Designing a nanobody against a TOBE domain protein

The target is a TOBE domain-containing protein from Nitrospiraceae, possibly a single domain of the full protein. Every structure here, and every effect on binding, comes from computation rather than experiment.

Target sequence: MISAQNQVKGRITNIQSGEAMSLVTIQAGDHTVVSAVTNHGVKGLALKANDSVTAVVKSTEAMLIKDGGAQIKISARNLFKGQVESIDKGEAMGFVKVSAGSLHLGAAITRQSLDEMQLAAGTPVTVAIKATEVMLIKE

Starting nanobody: QVQLQESGGGLVQPGGSLRLSCAASGSTFSVYAIGWYRQPPGKQREWVATINDDGDIVYADSVKGRFAISRDNAKNTVYLQMNDLKPEDTAVYYCNAQDFYGQSWGQGTQVTVSS

Residues are numbered sequentially along each chain, without an antibody numbering scheme. The nanobody sits mainly against the target's strands. From CDR2, T50 packs on target T13, N52 packs on and hydrogen-bonds to target N14, D56 rests on target A49, and V58 touches target T13 and N50. A33 in CDR1 also meets target N14, while F100 in CDR3 lies against target Q16 and L23. In the framework, Y37 hydrogen-bonds to target Q27, W47 packs on it, and K64 sits near the like charge of target R11.

Each variant is compared with the parent sequence, meaning the best design up to that point. Mutations are always in the nanobody.

1. T50V and D56S in CDR2, together with D99E in CDR3, are computed to be strongly unfavorable. In the parent sequence, T50 packs on target T13, D56 packs on target A49, and D99 grazes target Q16. The variant has no reliable pose, so its contacts are unknown, and no single mutation can be blamed.

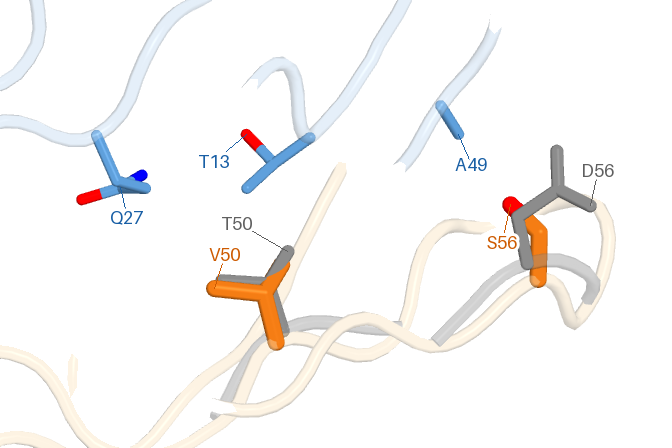
T50V and D56S near target T13, Q27 and A49, with old side chains in gray, new ones in orange and target residues in blue. In every panel, a dashed line is a polar contact in that particular model; a bond that most other predictions lack is treated as absent in the text.

2. With A33H in CDR1, predicted binding is greatly reduced. The alanine's methyl group packs on target N14, whereas the histidine variant cannot be placed with confidence. A plausible reading is that the space is too tight for a ring.

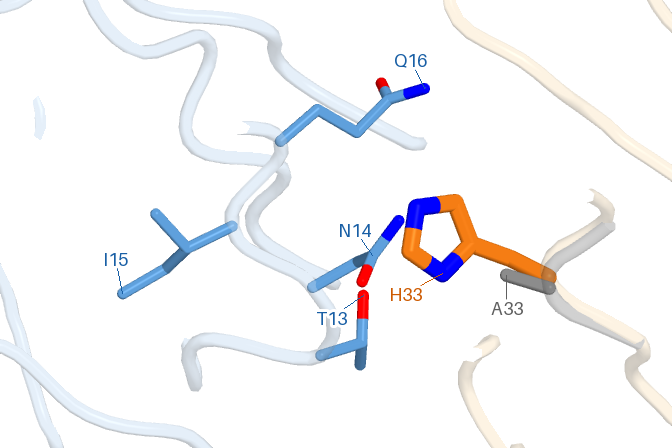
A33H laid onto the earlier design's pose, beside target T13, N14, I15 and Q16.

3. S30G in CDR1 is expected to enhance affinity. Neither serine nor glycine makes a lasting target contact, but elsewhere Y32 now packs on target N14, framework Q44 packs on target G101, and N52 gains a hydrogen bond to the backbone of target T13. Glycine's flexibility may let the loop settle differently. This variant becomes the parent sequence.

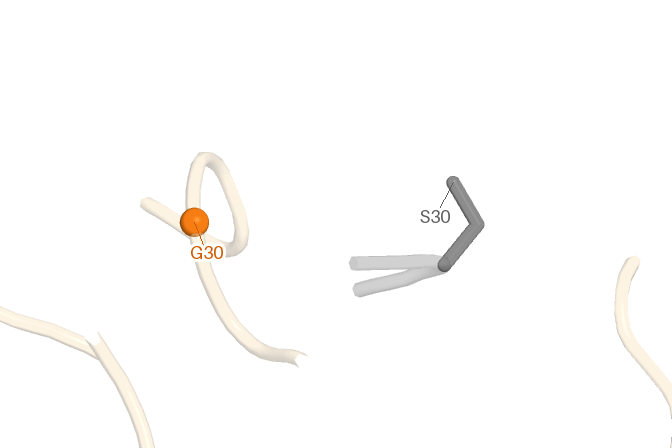
S30G, with the old binder laid onto the new pose and no target residue close enough to draw.

4. N52G in CDR2 makes the modelled interaction much weaker. The asparagine packs on target N14 and hydrogen-bonds both to it and to the backbone of target T13. With glycine, no dependable pose emerges. An amide can both donate and accept hydrogen bonds, which probably makes it a good anchor on this polar strand.

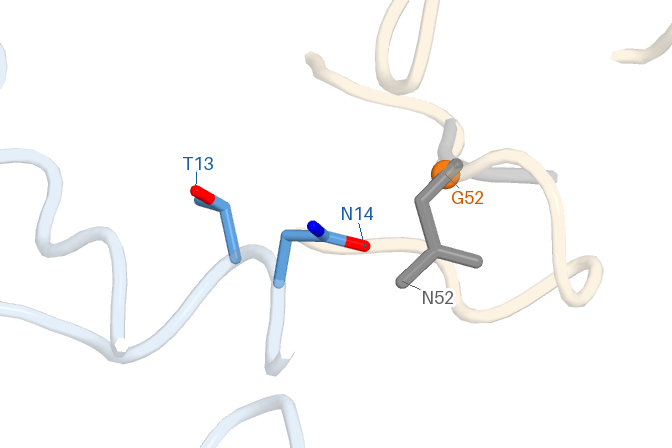
N52G laid onto the earlier design's pose, beside target T13 and N14.

5. Predicted binding falls sharply with F100N in CDR3. In the current parent sequence the phenylalanine only brushes target Q16, and the variant's placement is uncertain. So light a contact does not explain the loss, though the ring might help shape the loop.

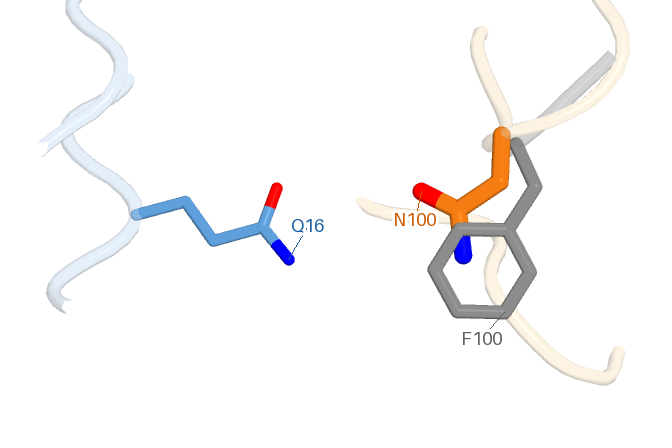
F100N laid onto the earlier design's pose, beside target Q16.

6. D54K in CDR2 is computed to be favorable. The aspartate has no stable partner on the target, while lysine hydrogen-bonds to target N14 and the backbone of target I15. Its long side chain, tipped with a hydrogen-bond donor, appears to span a gap that aspartate cannot. K54 joins the parent sequence.

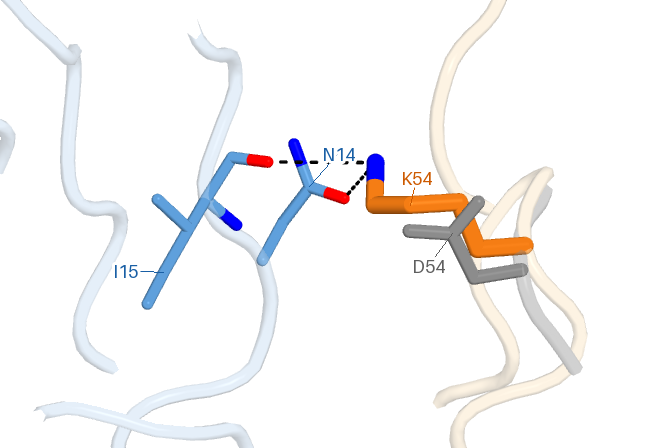
D54K beside target N14 and I15.

7. After Y101A in CDR3, predicted binding is essentially unchanged. The tyrosine has no persistent target contact, the alanine just grazes target R77, and Y37 loses its packing on target D30. The ring seems dispensable, but the mutation is not carried forward here.

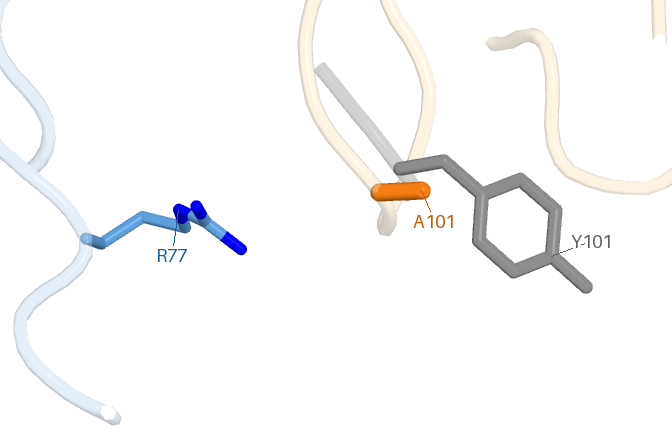
Y101A beside target R77.

8. D56G in CDR2 is expected to reduce affinity severely. The aspartate's packing on target A49 disappears, as do the contact of Y37 with target D30 and the hydrogen bond from K54 to target N14. Glycine may both remove a support and loosen the loop that positions K54.

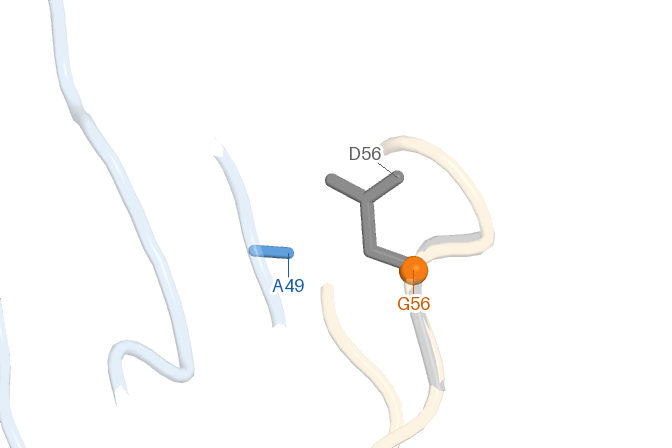
D56G beside target A49.

9. The modelled interaction gets weaker with K54T in CDR2. Both of the lysine's hydrogen bonds, to target N14 and the I15 backbone, are lost. Threonine, like the original aspartate, makes no lasting contact, which suggests that polarity is of little use here without reach.

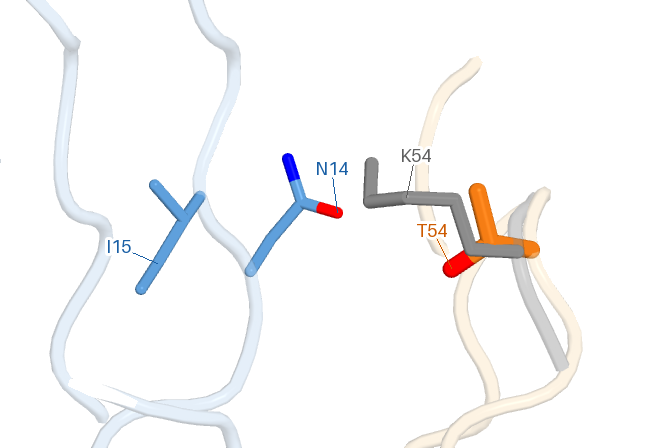
K54T beside target N14 and I15.

10. T50H in CDR2 is computed to be highly unfavorable. Threonine packs on target T13, but histidine finds no consistent partner. Hydrogen bonds from K54 to target N14 and from Q103 to target T32 also vanish. The larger ring probably fits poorly and disturbs the surrounding interface.

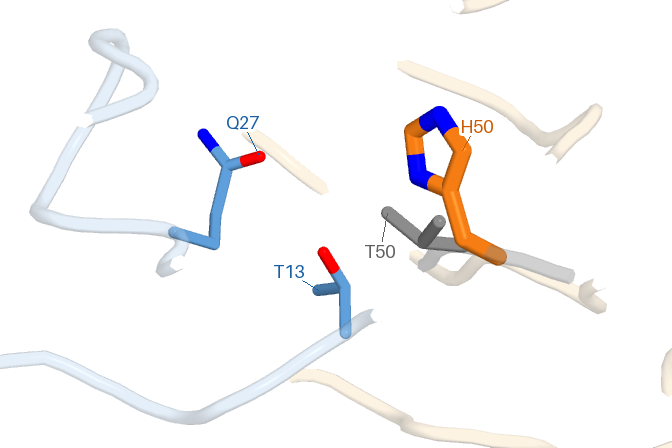
T50H beside target T13 and Q27.

11. With Q98N in CDR3, predicted binding is reduced. Glutamine lightly touches target T25, Q27 and T32, while asparagine, one methylene shorter, keeps only the touch on T32. K54 also loses its bond to target N14. The extra length may help seat the nanobody against these strands.

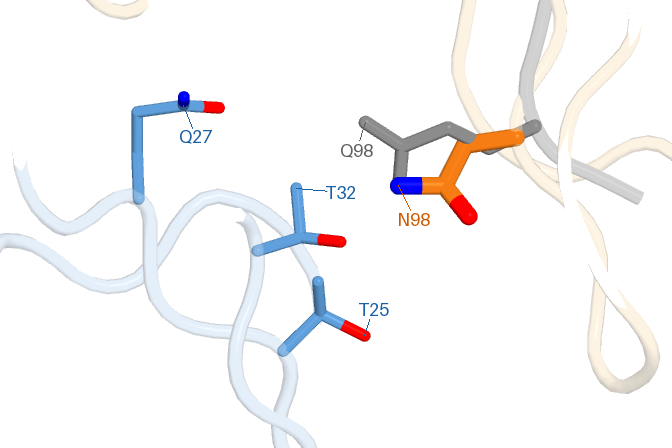
Q98N beside target T25, Q27 and T32.

12. F29S in CDR1, combined with Y101A and Q103H in CDR3, is expected to enhance affinity. Positions 29 and 101 make no sustained target contact before or after. H103 keeps the glutamine's hydrogen bond to target T32 and adds packing on it, as suits a flat, polar ring. That could explain the gain, especially as Y101A alone was neutral, but neither Q103H nor F29S is tested separately. All three enter the parent sequence.

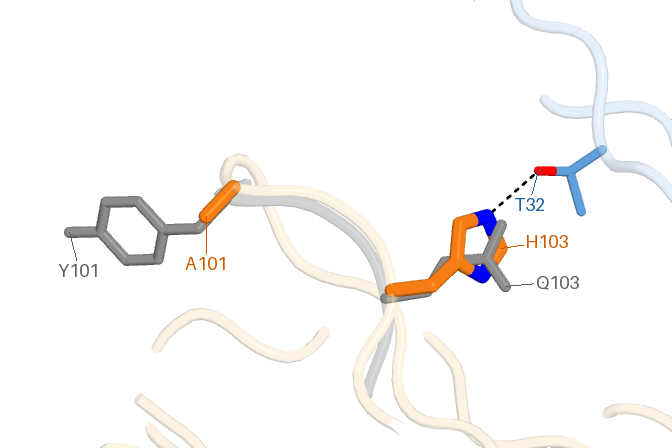
Q103H and Y101A, shown with target T32.

13. V58T in CDR2 weakens the modelled interaction. Both residues pack on target R11, T13 and N50, and the F100 backbone even gains a hydrogen bond to target R77, so the contacts do not account for the result. Threonine replaces a methyl with a hydroxyl, which may be costly to bury.

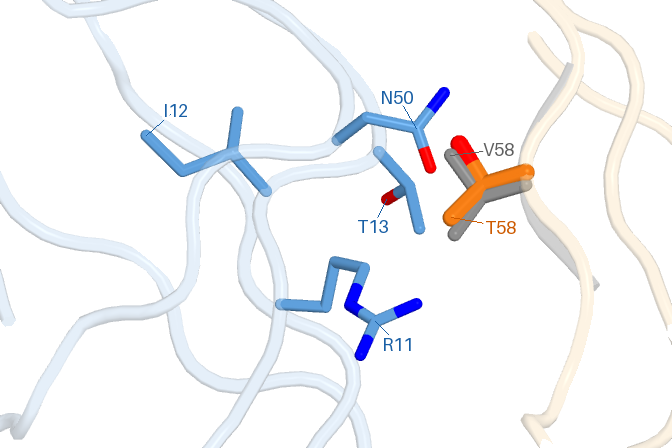
V58T beside target R11, I12, T13 and N50.

14. D56S and Y59R in CDR2, with H103K in CDR3, are computed to be unfavorable. Packing on target A49 fades to a light touch with S56, and K103 keeps the hydrogen bond to target T32 but loses the packing. Y59 only skims target R11, whereas R59 bonds to it through the backbone, and K64 no longer sits near that arginine. The lost packing may outweigh these gains, but the three effects cannot be separated.

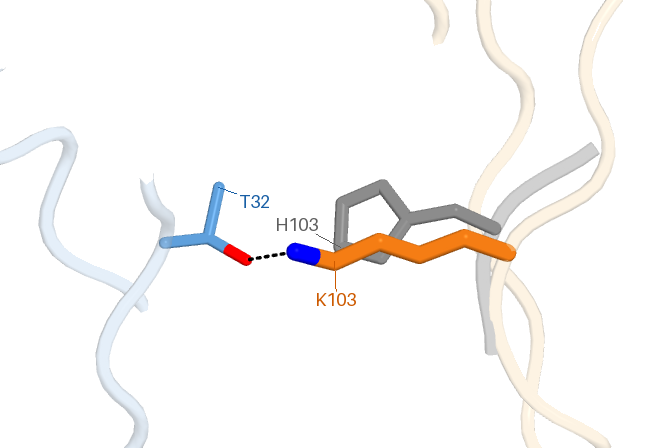
H103K beside target T32.

15. Y32H in CDR1 leaves predicted binding about the same. Tyrosine packs on target N14, and histidine packs on target Q16 instead. One ring contact seems to substitute for the other, and the parent sequence keeps Y32.

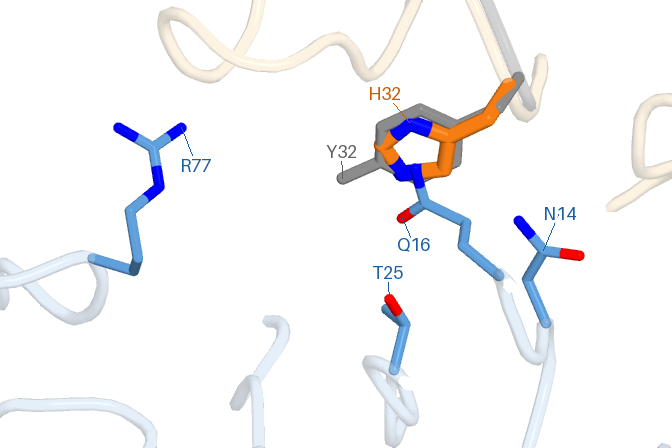
Y32H beside target N14, Q16, T25 and R77.

The best design is variant 12, which carries F29S, S30G, D54K, Y101A and Q103H. Its predicted binding is far better than that of the starting nanobody, and its interface is modelled with confidence.

Final nanobody: QVQLQESGGGLVQPGGSLRLSCAASGSTSGVYAIGWYRQPPGKQREWVATINDKGDIVYADSVKGRFAISRDNAKNTVYLQMNDLKPEDTAVYYCNAQDFAGHSWGQGTQVTVSS

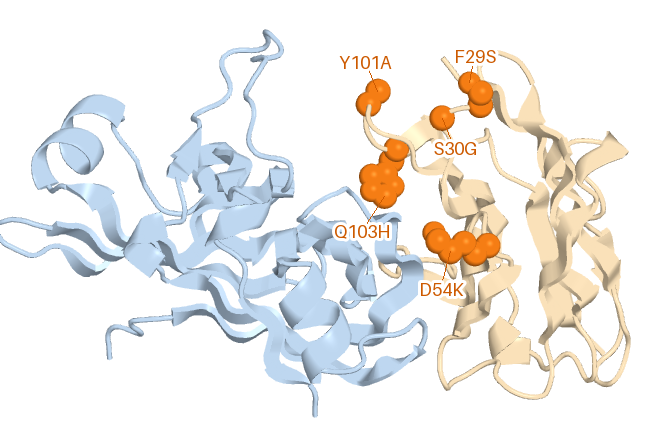
The final complex, with the target in pale blue, the binder in pale orange and side chains that differ from the start as orange spheres.

The predictions favor a binder whose CDR2 closely complements the target strand from R11 to I15. They favor an amide at 52 and a long hydrogen-bond donor at 54, to engage target N14 and the neighboring backbone. Around these, they prefer compact threonine at 50 against target T13, aspartate at 56 against target A49, and nonpolar valine at 58. In CDR1, they favor alanine at 33 and glycine at 30, and accept tyrosine or histidine at 32.

In CDR3, the predictions support keeping Q98 and F100 and, more tentatively, a histidine at 103 that both bonds to and packs on target T32. Position 101 needs no ring. The framework completes the modelled interface, with Y37 and W47 on target Q27, Y37 also on target D30, Q44 on target G101, and D61 in a salt bridge with target R11, although K64 remains near that like charge.

The changes to avoid, on these predictions, are a bulky histidine at 33 or 50, glycine at 52 or 56, shorter side chains at 54 or 98, a hydroxyl at 58, and a small polar replacement for F100.